A phenylalanine set in a loop, right beside an aspartate, stood out on the largely acidic binding site of the target, a START-like domain-containing protein from Bacteroidota. The design facing it was a 92-residue minibinder.

Target sequence: MDRKKFKVEFLFRASPKIVYSFLSTPDNLTRWFCDDCNLVDGQFSFDWEGNEEIAFLLESQEDSYLRLQWEDFPDEYLEYKMSRSEVTAETILEITAFCDEDEVEEEKDFWATQMESLRRAMGG

Starting binder: MEEVLEKLKGVEVIFKEVPYEAYPDAFLYRPSEKAIEYVLERVVKVVEKQPIKKVKIKRYPQRGYRVGFFNEEGKLIMRMHVDTPAEYLIPN

This is the structural model for those sequences.
Amino acid sequence: MDRKKFKVEFLFRASPKIVYSFLSTPDNLTRWFCDDCNLVDGQFSFDWEGNEEIAFLLESQEDSYLRLQWEDFPDEYLEYKMSRSEVTAETILEITAFCDEDEVEEEKDFWATQMESLRRAMGG
Amino acid sequence: MEEVLEKLKGVEVIFKEVPYEAYPDAFLYRPSEKAIEYVLERVVKVVEKQPIKKVKIKRYPQRGYRVGFFNEEGKLIMRMHVDTPAEYLIPN
């Protein structure tokens, strides 16, 4: 089974600063991404239904960029890029992630669902 | 095991083993029945809270499992990762 890199893109009314805070701080991540979250020395611990998953913060640029490495997939990453549309003043969030080649469309649909949860958590 | 399977009645459960090349020693062990039961117990907790019709469980090297939960419309609505206790592995 080959692993595929894919990208999805979403628009938000919230500023890049607000979007970044909801992607990078444990208190905000628990409002949409996971059930519980801790960040210690660049190591995220995410919990779903009592099951923990570890990710390492590889790189960040405040209000614009995050890249995480999943402990179980050291050659892969989850990447968030944020920019402001010059035309609409909306925040453009680009997500880069990996999945099995036969699951790309399922994963894109899943991200769309997660991004609606993020939108609600940020107040619309 | 029997109690767990009863609670999953009406839910399609698919197991798949997916090798990951970065872990060449990963297949020195196989899961025991206890490892499978451990994973299914966590699956039951989700199924009891949400309308799930299908669950895909992929075994990654050693004891890690990625679980995807699908609703009645066939949409993936939740994922989780489950690590099983090491003592539930059996040497090959």
């Amino acid at each position: 089974m080959d692993r595929k890199k894919f990208k999805v893109e979403f628009l938000f009314r919230a500023s890049p600063k607000i979007v970044y805070s909801f992607l990078s701080t444990p208190d905000n991540l628990t409002r949409w991404f996971c059930d519980d979250c801790n960040l210690v020395d660049g190591q995220f611990s995410f919990d779903w239904e009592g099951n923990e998953e570890i990710a390492f913060l590889l790189e960040s640029q405040e209000d614009s960029y995050l890249r995480l490495q999943w402990e179980d997939f050291p050659d892969e990453y989850l990447e968030y890029k944020m920019s402001r549309s010059e035309v609409t003043a909306e925040t453009i969030l680009e997500i880069t992630a990996f999945c099995d080649e036969d699951e790309v469309e399922e994963e894109k649909d899943f991200w769309a669902t997660q991004m609606e949860s993020l939108r609600r958590a940020m107040g619309g | 095991m029997e109690e767990v399977l009863e609670k999953l009645k009406g839910v399609e459960v698919i197991f798949k083993e997916v090798p990951y090349e970065a872990y060449p020693d990963a297949f020195l062990y196989r899961p025991s029945e206890k490892a499978i039961e451990y994973v299914l117990e966590r699956v039951v907790k989700v199924v009891e809270k949400q309308p799930i019709k299908k669950v895909k469980i992929k075994r990654y090297p050693q004891r890690g499992y990625r679980v995807g939960f699908f609703n009645e419309e066939g949409k993936l609505i939740m994922r989780m990762h489950v690590d099983t206790p090491a003592e539930y592995l059996i040497p090959n």

All structures and outcomes described here came from computation, and none from experiment.

In the starting model, that phenylalanine, target F73, lay against binder Y20 and Y60, while neighboring target D72 formed hydrogen bonds with binder Y23 and H81. On a target helix, F110 met binder L76 and R79. Binder lysines and arginines paired with carboxylates across the site. Each variant was made from, and compared with, the best design up to that point, called the parent sequence.

R79K, in the binder's fifth strand, made predicted binding far stronger. Like the arginine, the lysine formed a salt bridge with target E107 and rested against target F110. Elsewhere, binder K58 gained packing against target E103 but also approached the like charge of target R3. The slimmer lysine may have fitted the target helix more easily, although such similar contacts hardly explained so large a gain. R79K was carried forward.

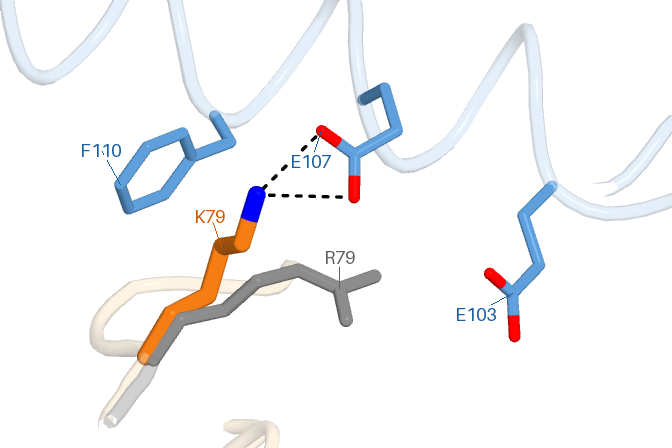
R79K with target E103, E107 and F110, showing the old side chain in gray, the new one in orange and target residues in blue. These views use one predicted model apiece and draw its polar contacts as dashes; some don't hold up in repeat predictions, and the text doesn't count them.

The loop mutation P19Y ranked far worse. The proline had lain against target M1 in the starting model, whereas the tyrosine variant could not be placed reliably on the target. Proline restricts the backbone, so a bulky, more flexible replacement may have unsettled the loop carrying binder Y20. The proline stayed.

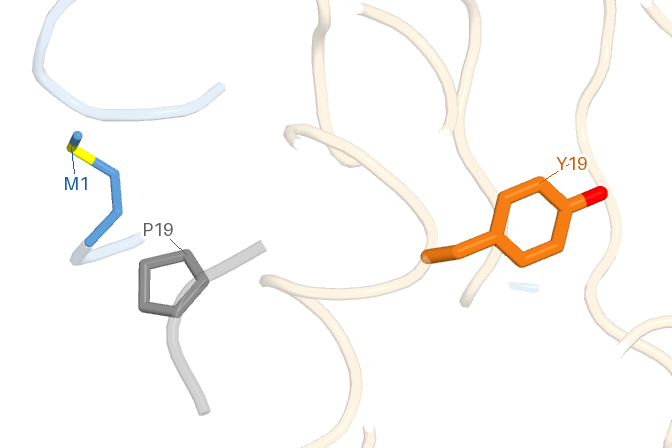
P19Y near target M1, with the variant superimposed on the earlier design's pose.

With two loop mutations, D25N/P61K, the design was predicted to bind better. Binder position 25 made no lasting target contact as either residue. Neither had P61, but the new lysine formed a salt bridge with target D72. Binder Y60 also gained a hydrogen bond to that aspartate, while binder R66 lost its salt bridge and H81 its hydrogen bond to it. Both mutations shifted the charge in the positive direction, plausibly suiting an acidic site, and neither could be credited alone. The pair joined the parent sequence.

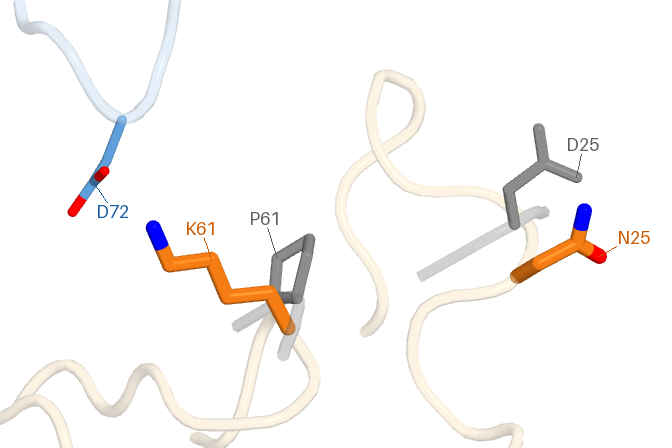
P61K and D25N, shown with target D72.

L89F, in the sixth strand, gave a far poorer predicted binder and was dropped. Neither side chain steadily touched the target, yet binder Y20 and R66 came away from target F73, and binder V46 from target E49. Binder K16 picked up salt bridges with target D100 and E103. The larger ring may have acted indirectly, by disturbing the binder's own packing.

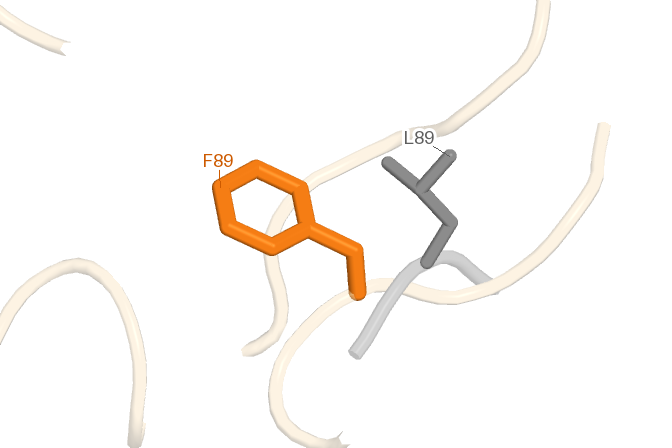
L89F, with no target residue close enough to be drawn.

Predicted binding was about the same after the loop mutations K61T/Q62A. Threonine gave up the salt bridge to target D72, and binder Y23 lost its hydrogen bond to that residue's backbone. Position 62 had no stable target contact before or after. Either the bridge was worth little or the alanine offset its loss, and the double mutation could not distinguish the two. The parent sequence was retained.

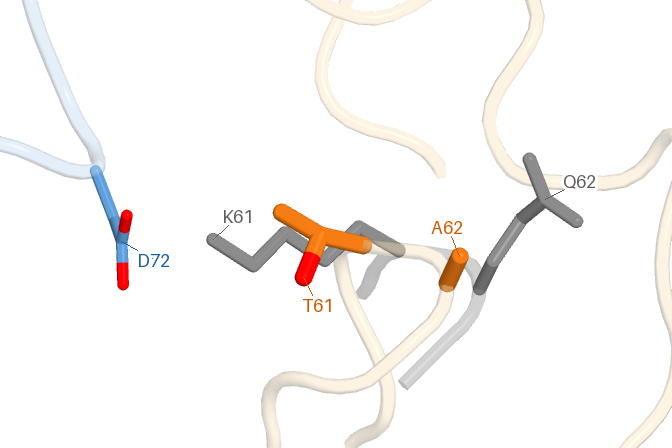
K61T and Q62A, shown with target D72.

K56R, in the third strand, ranked worse. Arginine preserved the salt bridges to target E103 and E106 and even added packing against E103. However, binder Y20 lost target F73, and binder Y23 lost its hold on target D72. The broader guanidinium group may have been accommodated at the expense of these aromatic contacts, so keeping the charge was not enough. Lysine remained.

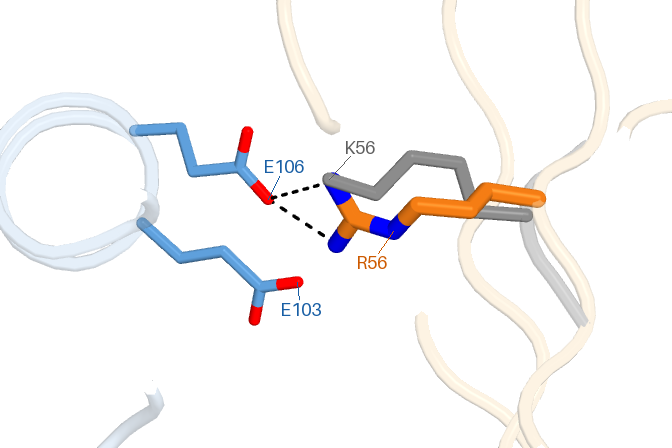
K56R beside target E103 and E106.

Y20I/R42Y, which changed a loop and the second helix, weakened predicted binding. Binder Y20 had nestled against target R3, F73 and E76, while R42 had only grazed target N51. Neither replacement held a steady contact, the binder shifted on the target, and binder Y23 and V46 lost contacts too. Losing the broad aromatic ring was a plausible cause, but its effect could not be separated from that of R42Y. Neither mutation was kept.

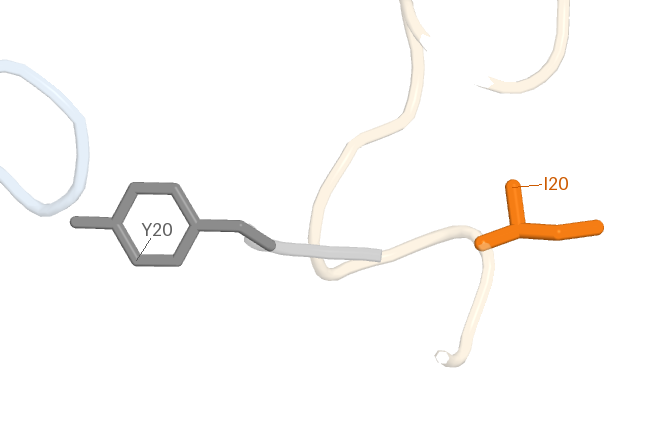
Y20I, with the old binder superimposed on the new pose and no target residue near enough to draw.

The variant K56N/Y60L, altered in the third strand and a loop, ranked far worse. In the parent sequence, K56 had bridged target E103 and E106, and Y60 had lain against target D72 and F73 while hydrogen bonding to D72. The variant had no dependable placement, so its contacts were unknown. Removing a positive charge and a hydroxyl-bearing ring together probably cost two anchors, in unknown proportions. It was discarded.

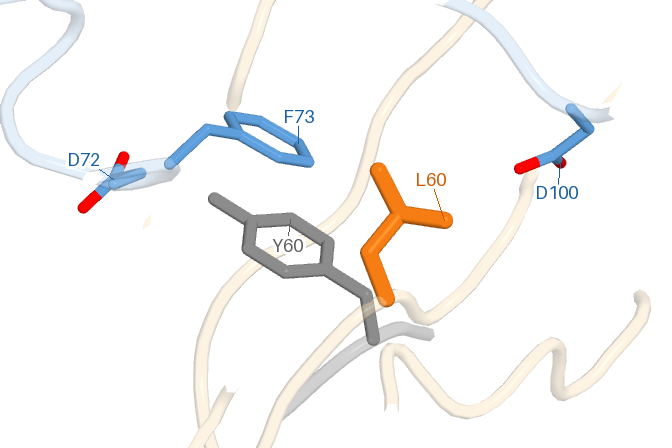
Y60L with target D72, F73 and D100.

Y20F was predicted to bind far worse. Although only a hydroxyl was removed from this loop residue, the phenylalanine kept none of the tyrosine's packing against target R3, F73 and E76, and binder Y23 let go of target D72. This suggested that the hydroxyl helped seat the ring among polar neighbors. The contacts did not reveal why this small change cost more than Y20I/R42Y. Tyrosine stayed in place.

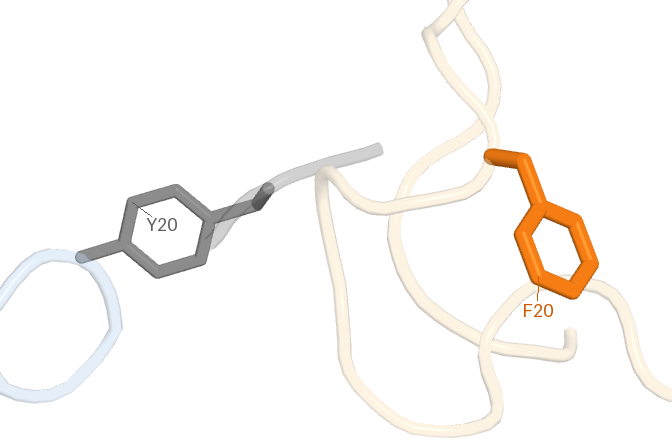
Y20F, with the old binder overlaid on the new pose and no target residue within drawing range.

R42L, in the second helix, produced a poorer predicted binder and was set aside. The arginine's glancing contact with target N51 disappeared, as did the contacts of binder Y20 with target F73 and binder Y23 with target D72. Charges attract at a distance, so the arginine may have helped near this acidic surface without forming a salt bridge. That reading also fitted the variant containing R42Y.

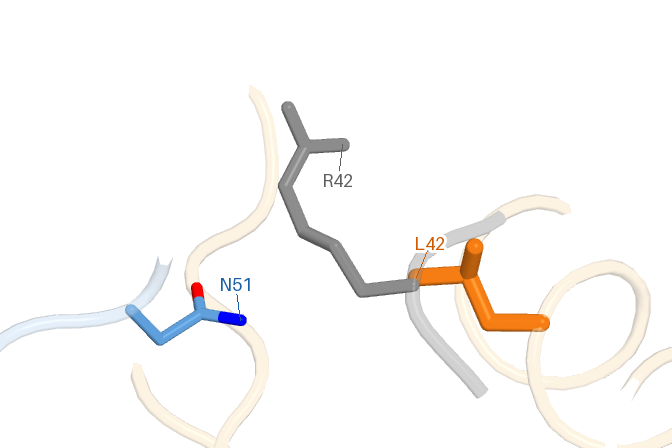
R42L near target N51.

The loop mutation Q62P ranked better. Neither glutamine nor proline made a persistent target contact, so direct interactions offered no explanation. Proline may have stiffened the loop in a shape that presented binder Y60 and K61 to target D72. This variant became the parent sequence.

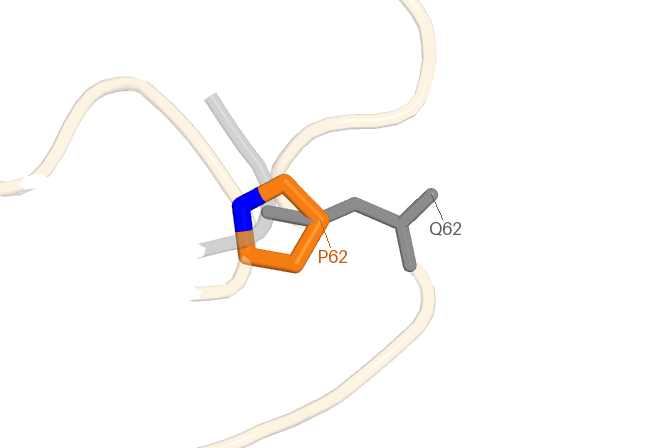
Q62P, with no target residue close enough to appear.

Predicted binding was weaker with F70W, in the fourth strand. Tryptophan still leaned on target E106 and added a hydrogen bond to it, and binder M78 gained a contact with target E49. But E106 lost its salt bridge with binder K56 and its packing with binder L76. The larger indole seemed to win one interaction by displacing the glutamate's other partners. Phenylalanine was retained.

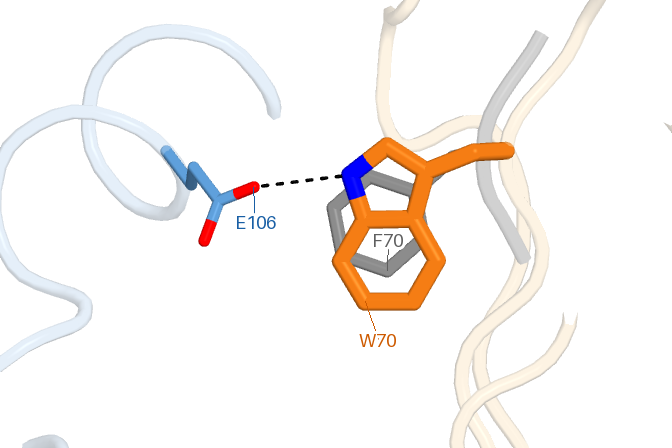
F70W beside target E106.

Y38F, in the second helix, left the ranking essentially unchanged. Neither ring engaged the target consistently, so this hydroxyl appeared dispensable. The contrast with Y20F showed how much the effect of a substitution depended on its location. The mutation was not adopted.

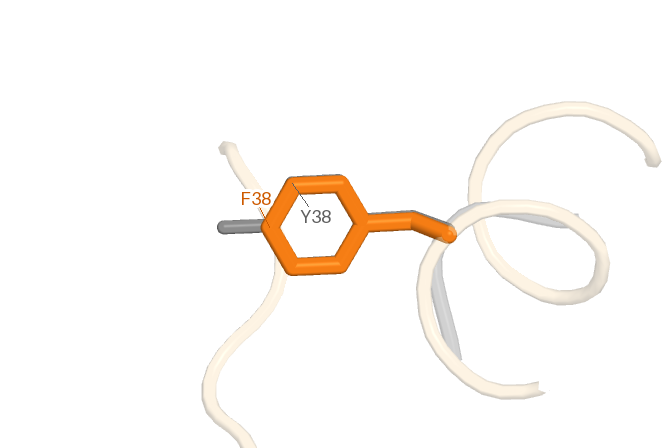
Y38F, with no target residue near enough to show.

V46H, farther along the same helix, was predicted to bind far worse. Valine had rested against target E49, and histidine formed a hydrogen bond with it instead. Other polar contacts appeared, but binder V18, P19 and Y20 all lost touch with target M1, which included losing a backbone hydrogen bond from P19. A larger, polar side chain may have nudged the binder away from the target's N-terminus. The parent sequence kept its valine.

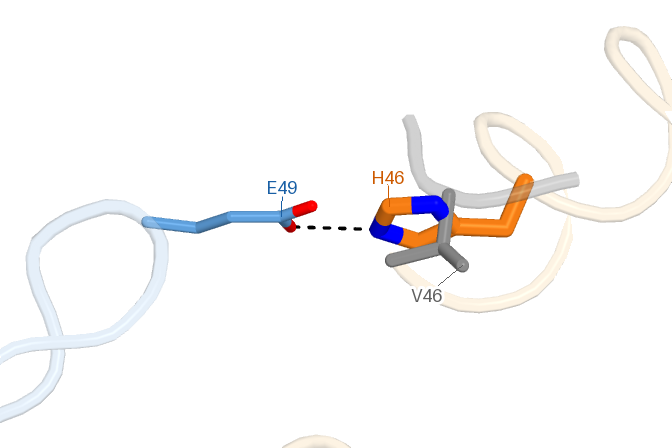
V46H beside target E49.

R66V/L76H, in the fourth strand and the loop after it, ranked far worse and was rejected. The arginine had lain against target F73, a contact the short valine did not maintain. Histidine still touched target E106 and F110, as leucine had, but the binder moved and its residues 18 to 20 parted from target M1. Either mutation, or both, could have been responsible.

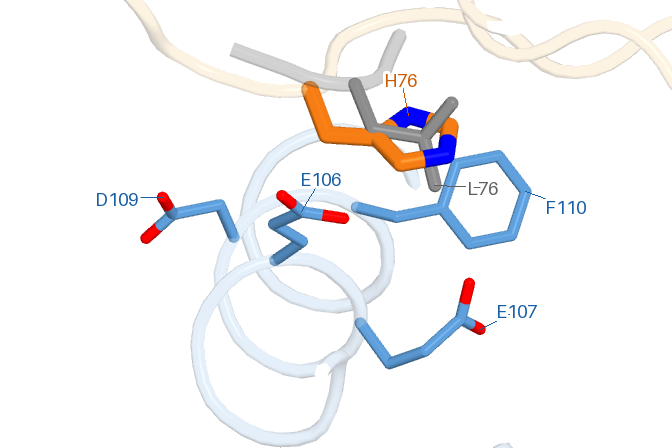
L76H in the double variant, with target E106, E107, D109 and F110.

L76H on its own also made predicted binding far weaker. The histidine kept the contacts with target E106 and F110, and its backbone gained a hydrogen bond to that of F110. Binder V18 and Y20 again lost target M1, and binder P19 exchanged its backbone hydrogen bond there for simple packing. A nonpolar leucine probably suited the F110 ring better than a polar imidazole did. L76H was thus sufficient for a large loss, leaving the effect of R66V unresolved. Leucine stayed.

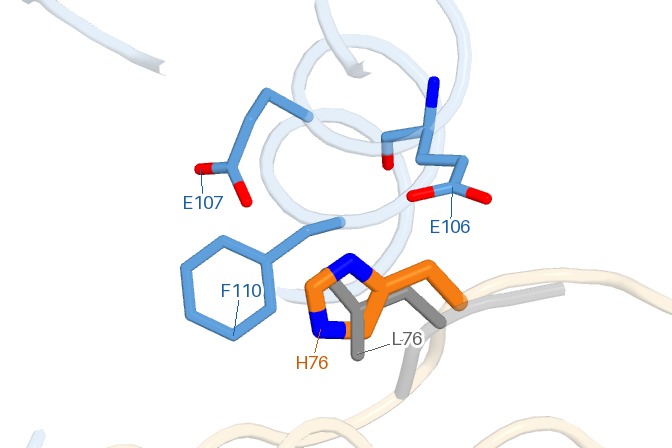
L76H alone, with target E106, E107 and F110.

Combining a loop mutation with one in the fifth strand, Y20A/K79L gave a far poorer predicted binder. In the current parent sequence, Y20 touched target M1, R3, F73 and D100 and formed a hydrogen bond with D100, none of which alanine preserved. Leucine at 79 still met target F110 but could not form the salt bridge to target E107. Both losses plausibly mattered, though their shares were unknown, and the pair was dropped.

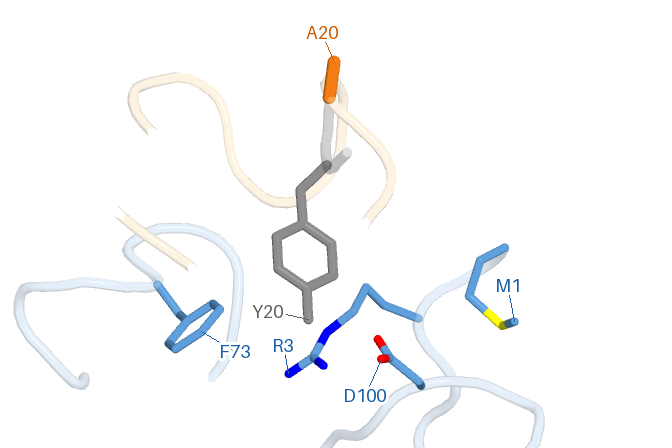
Y20A with target M1, R3, F73 and D100.

K79Y ranked far worse. The tyrosine lay against target E107 and F110 and replaced the salt bridge to E107 with a hydrogen bond. Across the interface, binder P19 lost its backbone hydrogen bond to target M1, and binder Y20 lost both M1 and its hydrogen bond to target D100. Together with the arginine and leucine results, this suggested that the position needed a side chain both slender and positive. Lysine was kept.

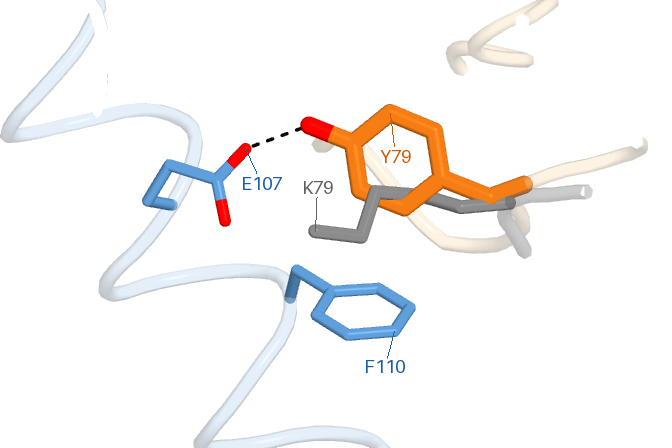
K79Y beside target E107 and F110.

The best design overall carried D25N/P61K/Q62P/R79K. It ranked far better than the starting binder, and its interface was predicted with confidence.

Final sequence: MEEVLEKLKGVEVIFKEVPYEAYPNAFLYRPSEKAIEYVLERVVKVVEKQPIKKVKIKRYKPRGYRVGFFNEEGKLIMKMHVDTPAEYLIPN

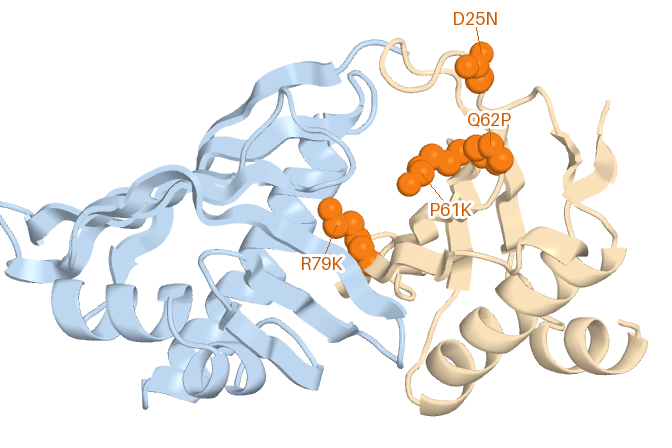
The whole final complex, with the target in pale blue, the binder in pale orange and the side chains that differ from the start as orange spheres.

For this target, the predictions favored tyrosines around target D72 and F73, supplied by binder Y20, Y23 and Y60, each combining ring packing with a hydrogen bond. The evidence was clearest at Y20, where even phenylalanine fell short, and the adjoining binder V18 and P19 held target M1. Along the acidic patches, the preferred design used lysines: binder K79 at target E107 and F110, K56 at target E103 and E106, and the unvaried K58 and K49 at further carboxylates. Lysine outranked arginine at both positions where they were compared. Nonpolar packing was favored at binder V46, F70 and L76, even against glutamates. Proline was favored at binder position 62, and N25 with K61 as a pair.

The predictions argued against trading those nonpolar residues for larger or more polar ones to gain a hydrogen bond, against removing the positive charge at binder position 42 or 79, and against an aromatic ring at binder position 19 or 89. Extra salt bridges were no guarantee either, since binder K16 gained them in many poorer predicted binders. What the models favored was keeping the contacts at the target's N-terminus, its F73 loop and its F110 helix all at once.